Fitting a minibinder to a phosphotransferase IIB subunit

The target, the lactose/cellobiose-specific IIB subunit of a Collinsella phosphotransferase system, poses a problem of mixed chemistry. Its site places aliphatic side chains and an aromatic ring beside polar and acidic groups, so a binder must cover nonpolar surface without stranding groups that need water or a hydrogen-bond partner.

Target sequence: MENVMKKVFICCTSGVTTGLLVQKIELEVSKRELPLEVEALPINVLVERLSEADAILLSPQVAFAQSGIREASDVPLASIDPDVYARADVAAIVDAALELLASNA

Starting binder: SSEAEVDIEEIIEVIKDLLRDVLGLSDDEAERIIERILEAAGGDEEAIKEIFRALIKMIIRKKADGS

This is the structural model for those sequences.
Amino acid sequence: MENVMKKVFICCTSGVTTGLLVQKIELEVSKRELPLEVEALPINVLVERLSEADAILLSPQVAFAQSGIREASDVPLASIDPDVYARADVAAIVDAALELLASNA
Amino acid sequence: SSEAEVDIEEIIEVIKDLLRDVLGLSDDEAERIIERILEAAGGDEEAIKEIFRALIKMIIRKKADGS
Repeated sequence: MENVMKKVFICCTSGVTTGLLVQKIELEVSKRELPLEVEALPINVLVERLSEADAILLSPQVAFAQSGIREASDVPLASIDPDVYARADVAAIVDAALELLASNA
Repeated sequence: SSEAEVDIEEIIEVIKDLLRDVLGLSDDEAERIIERILEAAGGDEEAIKEIFRALIKMIIRKKADGS
């Protein structure tokens, strides 16, 4: 099985507040040498770029929209646990992304 | 889930962004639609969330069908 780069989107309500979190996630991805590209997007950009995603993680602030996205898209998607998000537990966030990618759901 | 954390004004701003950035409406058109949404919801937070979910679903389906 080849080492294929996967694209994971983290969705938030605004495009500004997750930059530091993404930097920490990128360090974790690099540390683990994972073939993941992680990008944070506000939901209005996400809906334009769904076809690029291999998986989507929703911040707690947009978790209420999960059913609308799931009913209209086959892209694997889950909401980030609020405690995980609040603590910036990037190991847990990366684990969640890997679970989605493995589930092929 | 932390659905109680979402500020209704933030939801309204995101709807406005969807109308302008994704649906290509002018500022005036988006504002008029926001006014109608607020009138229909009557300040009911859950009604506004349902409108948001429906809008997201519609946009994604249109783009999947889309051109």

The binder's helix 3 lies across target I43, V47, L50, F64 and the stretch from G68 to A72, while helix 1 meets target T13, N44, V47, E48 and F64. Each candidate carries substitutions in the binder and is compared with the reference, the best design so far. All structures, gains and losses here come from computation, and none has been checked by experiment.

1. S2N+E3P+I33V leaves predicted binding essentially unchanged. None of the original residues holds a steady contact with the target. P3 now grazes target Q61 and binder I56 reaches target I69, with no evident benefit. The starting design remains the reference.

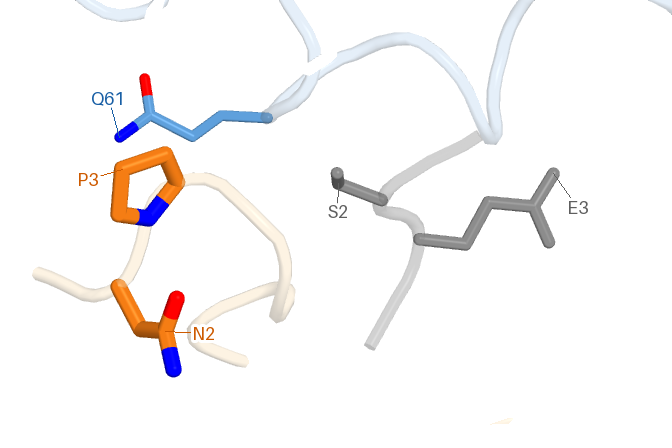
E3P and S2N near target Q61, with the old binder laid onto the new pose; old side chains are gray, new ones orange and target residues blue. The close-ups each come from a single predicted structure, whose polar contacts are dashed; the text follows the consensus of the predictions, so the two can differ.

2. D17V+F52Y gives a predicted loss. In helix 3, F52 rests against target I43, F64 and A65, whereas Y52 keeps only the latter two. V17 adds contact with target S14 and N44, but helix 1 loses its contacts with target T13 through V14 and with E48 through V22. A tyrosine hydroxyl may be costly in nonpolar surroundings, though either substitution could be responsible.

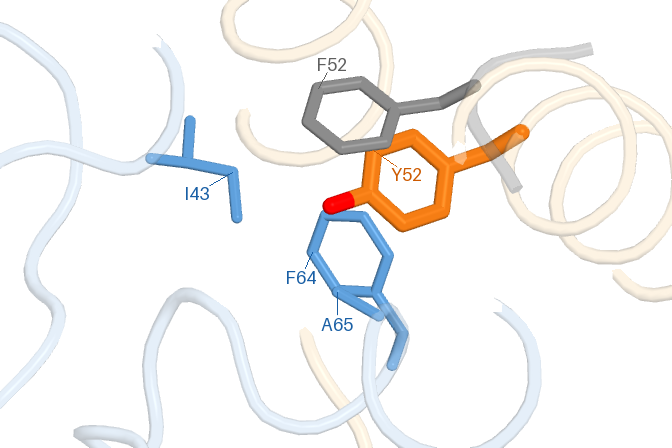
F52Y beside target I43, F64 and A65.

3. V22A+K49P brings a large predicted loss, and the binder can no longer be placed with confidence. In the reference, V22 meets target N44, V47 and E48, and K49 lies against target F64. Alanine shortens the first side chain, while proline removes a backbone hydrogen-bond donor and may distort helix 3.

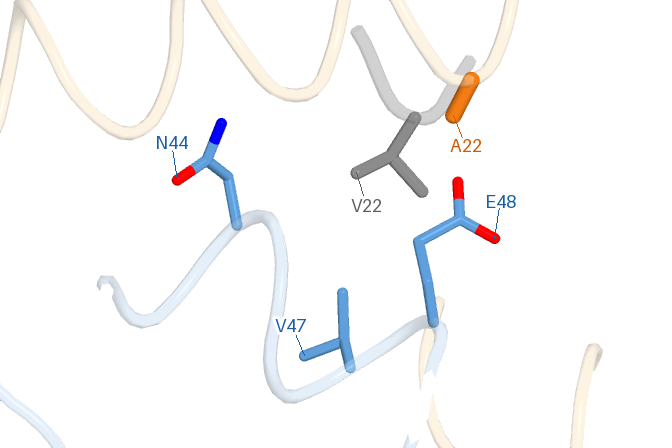
V22A near target N44, V47 and E48, with the candidate laid onto the reference pose.

4. For E10N+K49Q+F52Y the predicted loss is large, with no reliable model of the complex. The candidate alters E10, which hydrogen-bonds to target T13, and two residues that flank target F64. Lysine's methylene chain can cover an aromatic ring, and the shorter glutamine may do so less well.

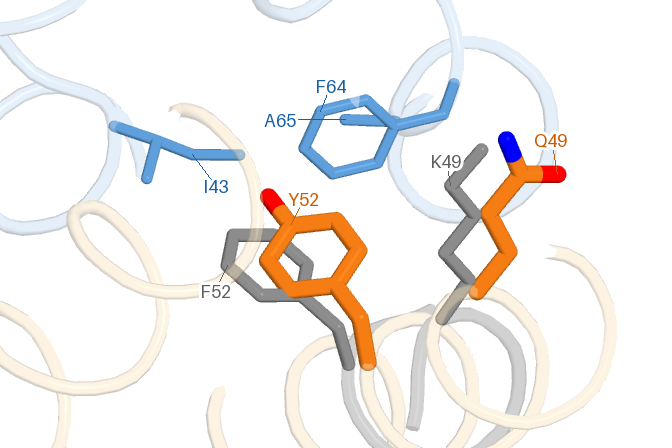
F52Y and K49Q with target I43, F64 and A65.

5. E3H+E5F+K49N also produces a large predicted loss, leaving the binding geometry uncertain. Of the three original residues, only K49 contacts the target steadily. Suspicion therefore falls on asparagine, which is short and a poor helix former, although the loop substitutions cannot be excluded.

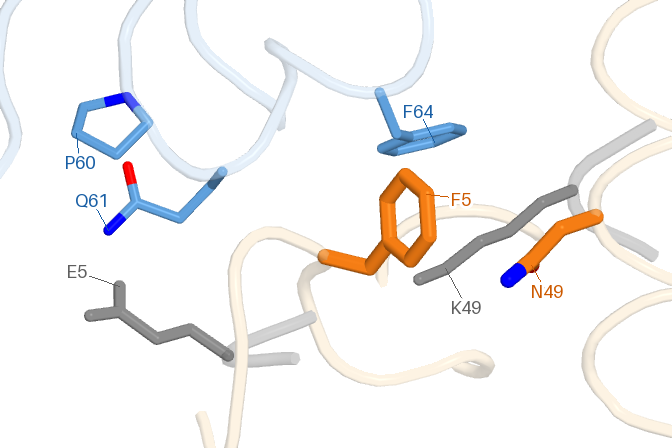
K49N and E5F near target P60, Q61 and F64, with the candidate laid onto the reference pose.

6. A predicted loss follows E10D+L18I+I56V. I18 still meets target N44, but the other substitutions each remove a carbon and some contact. D10 loses the hydrogen bond to target T13, which binder V14 also leaves, and V56 keeps target I43 while giving up V47. Insufficient reach is a plausible cause.

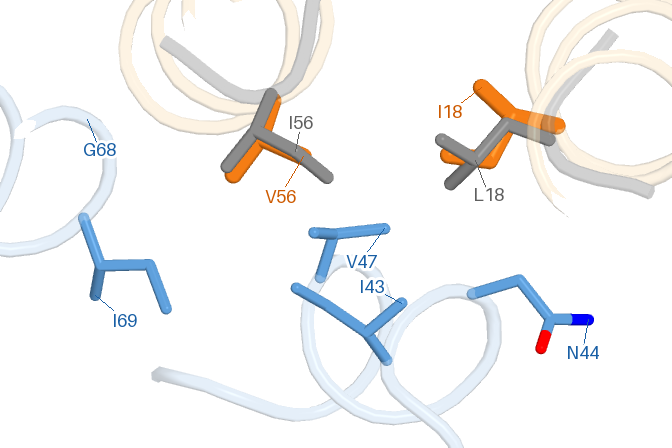
I56V and L18I with target I43, N44, V47, G68 and I69.

7. E10R+F52Y+K63E incurs a large predicted loss and yields no dependable pose. Besides adding the hydroxyl at position 52, it reverses two charges, at the partner of target T13 and at the lysine lying against target E48. Glutamate at 63 would face a like charge, so repulsion may contribute.

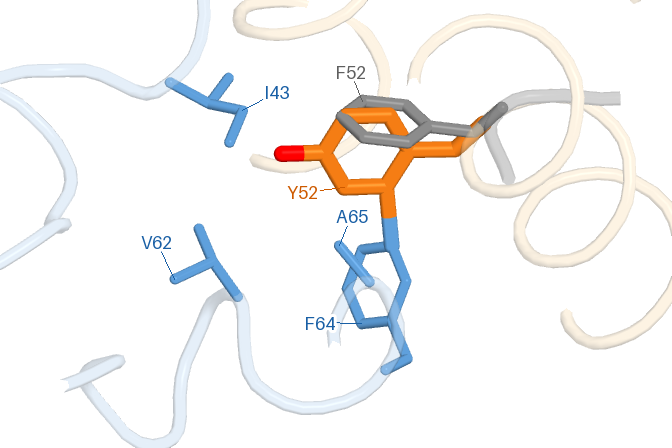
F52Y among target I43, V62, F64 and A65.

8. With S1M+F52H+R53Y, a large loss is predicted, and the model cannot settle on a placement. S1 has no steady contact, but F52 and R53 both lie on target F64, and R53 hydrogen-bonds to its backbone. Histidine is smaller and more polar than phenylalanine, and tyrosine is unlikely to reproduce arginine's bonding geometry.

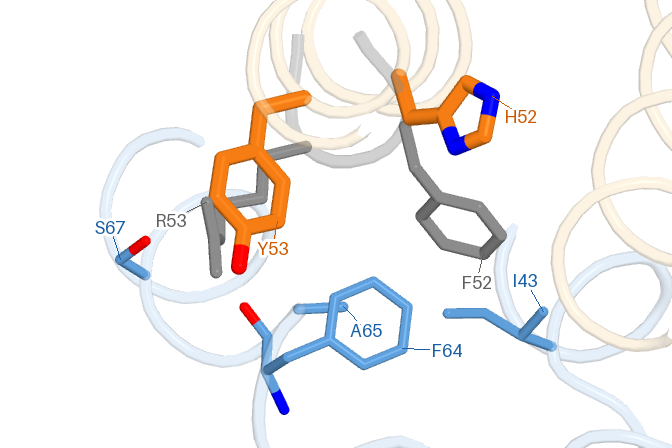
R53Y and F52H near target I43, F64, A65 and S67, with the candidate laid onto the reference pose.

9. V6E+D17E+K49R results in a large predicted loss, again without a trustworthy complex. D17 only brushes target N44, whereas loop residue V6 and K49 both cover target F64. A carboxylate beside that ring is probably unfavorable, and arginine, despite keeping the charge, differs from lysine in shape.

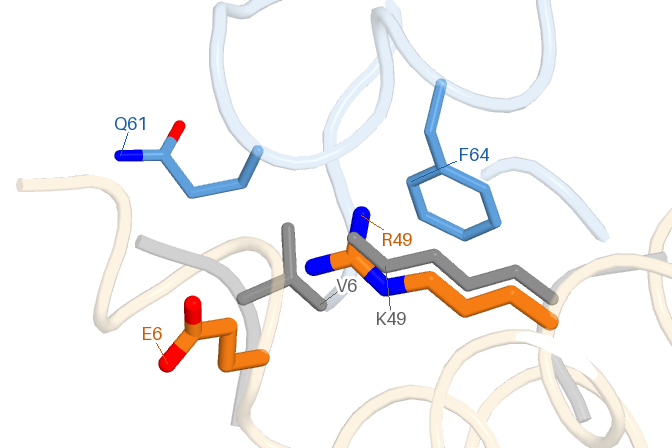
V6E and K49R near target Q61 and F64, with the candidate laid onto the reference pose.

10. The predicted loss for R53Y+I56L is large, and the binder's position is unresolved. Tyrosine again replaces the arginine that bonds to the backbone of target F64. Leucine preserves the volume of I56 but moves its branch point, which may spoil the fit against target I43 and V47.

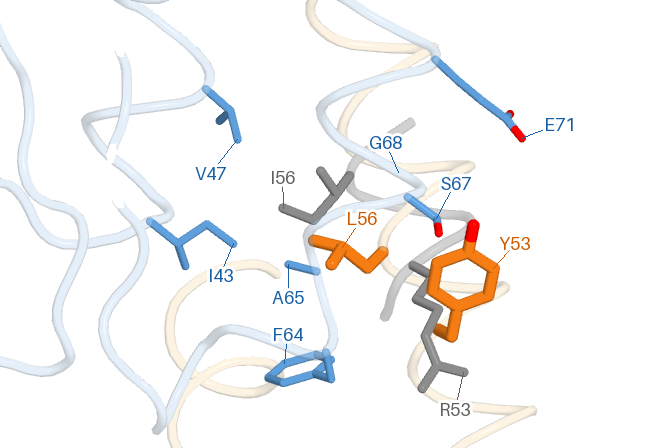
I56L and R53Y with target I43, V47, F64, A65, S67, G68 and E71.

11. E5D+K57F+R61A registers a predicted loss. Position 5 stays clear of the target. F57 spreads over target G68, E71 and A72 but forfeits lysine's salt bridge to E71, and A61 retains little of arginine's contact with A72. Binder L18 and I56 gain contacts while V6, V14 and V22 lose some. Removing two positive charges near target E71 may outweigh the new packing.

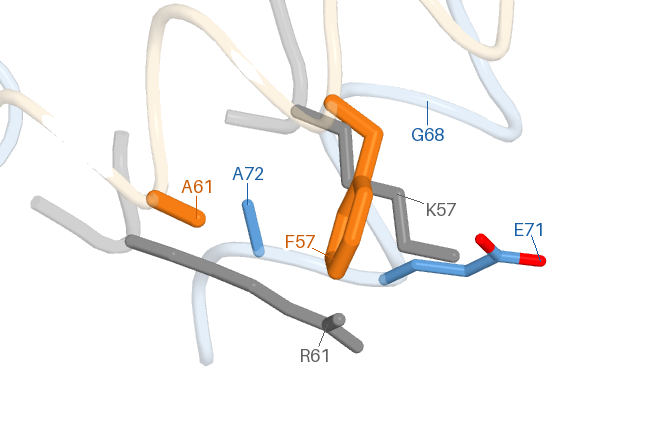
K57F and R61A opposite target G68, E71 and A72.

12. V22A+A54R delivers a predicted gain and becomes the reference. The contacts do not explain it: A22 only skims target V47 and E48, and position 54 has no steady partner before or after. Longer-range attraction to target E71 is one possibility. Since V22A is tolerated here, K49P is the likelier cause of the loss in candidate 3.

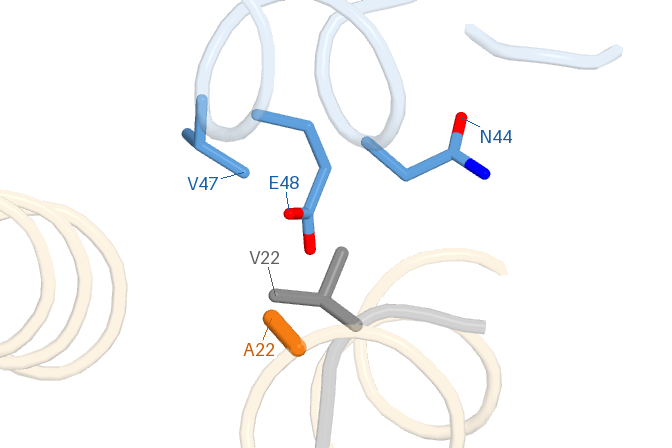
V22A beside target N44, V47 and E48.

13. A4Y+I11V+A22N yields a predicted gain and is carried forward. In the N-terminal loop, A4 touches only target P60, whereas Y4 spans P60, Q61 and P82, in keeping with the way aromatic rings stack on prolines. V11 preserves the contact with target F64. At the end of helix 1, N22 replaces alanine's glancing contacts with hydrogen bonds to target E48 and the backbone of N44. Both new sets of contacts plausibly help, but their shares are unknown.

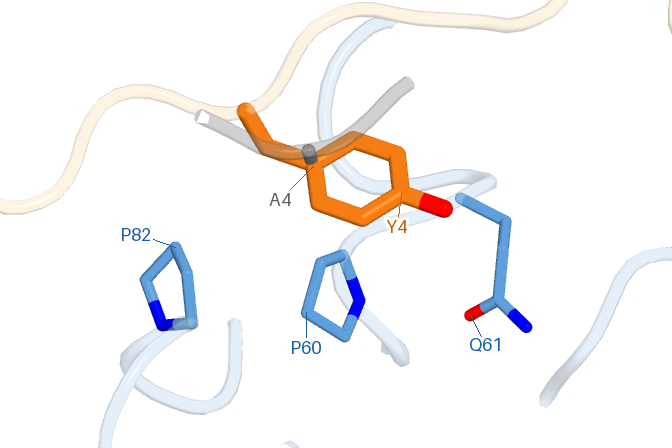
A4Y against target P60, Q61 and P82.

14. E5D+A47I makes no appreciable difference to predicted binding, and the reference stands. D5 comes just within reach of target Q61, and binder position 47 has no steady target contact as either alanine or isoleucine. The added nonpolar bulk apparently has nothing on the target to cover.

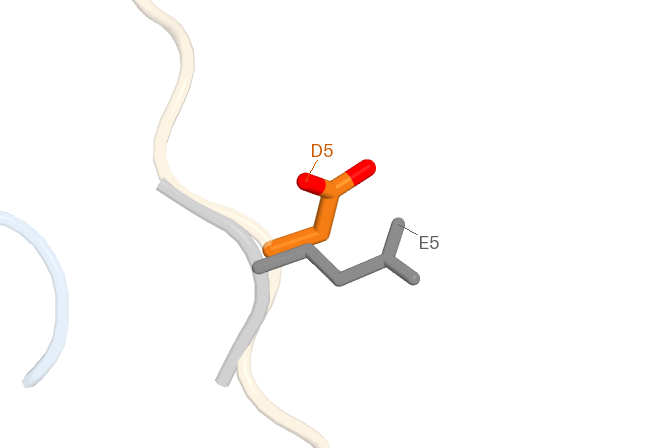
E5D, with no target residue close enough to be drawn.

15. E10I+F52Y leads to a large predicted loss. I10 touches target T13 but cannot hydrogen-bond to it. Binder V14, R53 and K57 lose packing on target T13, F64 and G68 respectively, although K57 gains A72. Y52 keeps all three of phenylalanine's partners, so the loss of target I43 in candidate 2 cannot be a general explanation. Every candidate with F52Y fares worse, perhaps because the hydroxyl is hard to bury, but none tests it alone.

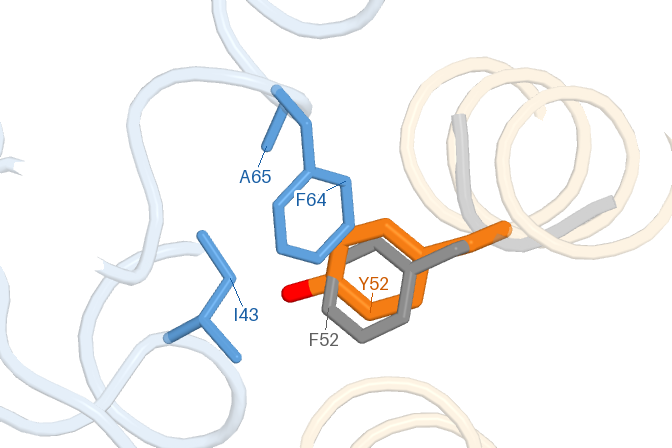
F52Y with target I43, F64 and A65.

16. A predicted gain accompanies V14L+K57V+G66N, which becomes the reference. V14 contacts target T13, whereas the longer L14 joins the cluster around target F64. V57 still lies on target G68 and E71 but gives up the salt bridge, and binder R54 and R61 now both pair with E71. I56 gains target I69, while R53 loses its packing on F64 and R61 its hydrogen bond to the E71 backbone. N66 has no steady contact. Unlike candidate 11, this one keeps positive partners for target E71, which may explain why lysine is dispensable.

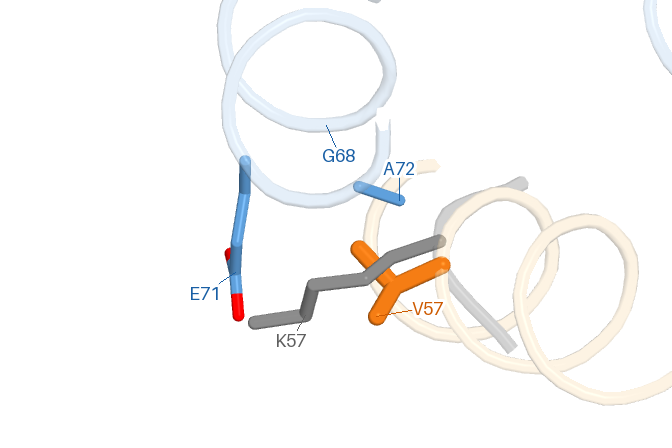
K57V opposite target G68, E71 and A72.

Candidate 16 is the best design overall, with a large predicted gain over the start and a confidently modelled interface. It carries A4Y+I11V+V14L+V22N+A54R+K57V+G66N.

Final binder: SSEYEVDIEEVIELIKDLLRDNLGLSDDEAERIIERILEAAGGDEEAIKEIFRRLIVMIIRKKADNS

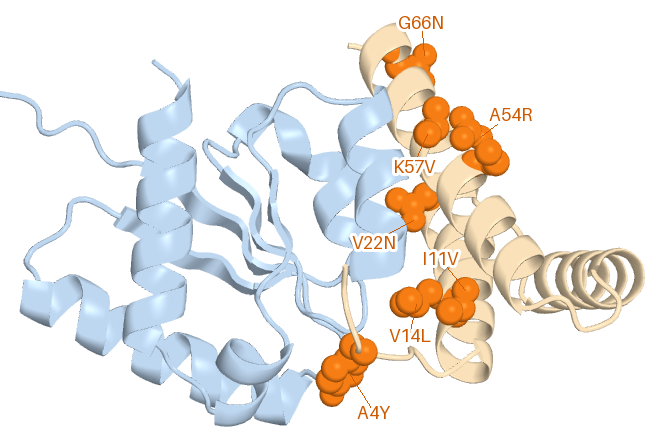
The final complex, with the target pale blue, the binder pale orange and side chains that differ from the start as orange spheres.

The predictions favor a binder that surrounds target F64 with hydrocarbon, supplied by V6, V11, L14, F52 and the chain of K49, while R53 hydrogen-bonds to the target backbone there. They also favor aliphatic side chains along helix 3, where I56, I59 and I60 together cover target I43, V47, L50, I69 and A72, and V57 sits over G68. An aromatic residue at binder position 4 extends the interface to target P60, Q61 and P82.

At the polar margins, the favored design offers hydrogen bonds from D21 and N22 to target N44, from N22 to target E48, and salt bridges from K63 to E48 and from R54 and R61 to target E71.

The predictions argue against more polar rings at binder position 52, replacing K49 or R53, reshaping I56, placing acids beside target F64 or E48, and stripping positive charge from around target E71. Every candidate that replaces binder E10 also fares worse, although its bond to target T13 is absent from the final model. Because substitutions are always made in groups, these cautions apply more firmly to the combinations than to any single residue.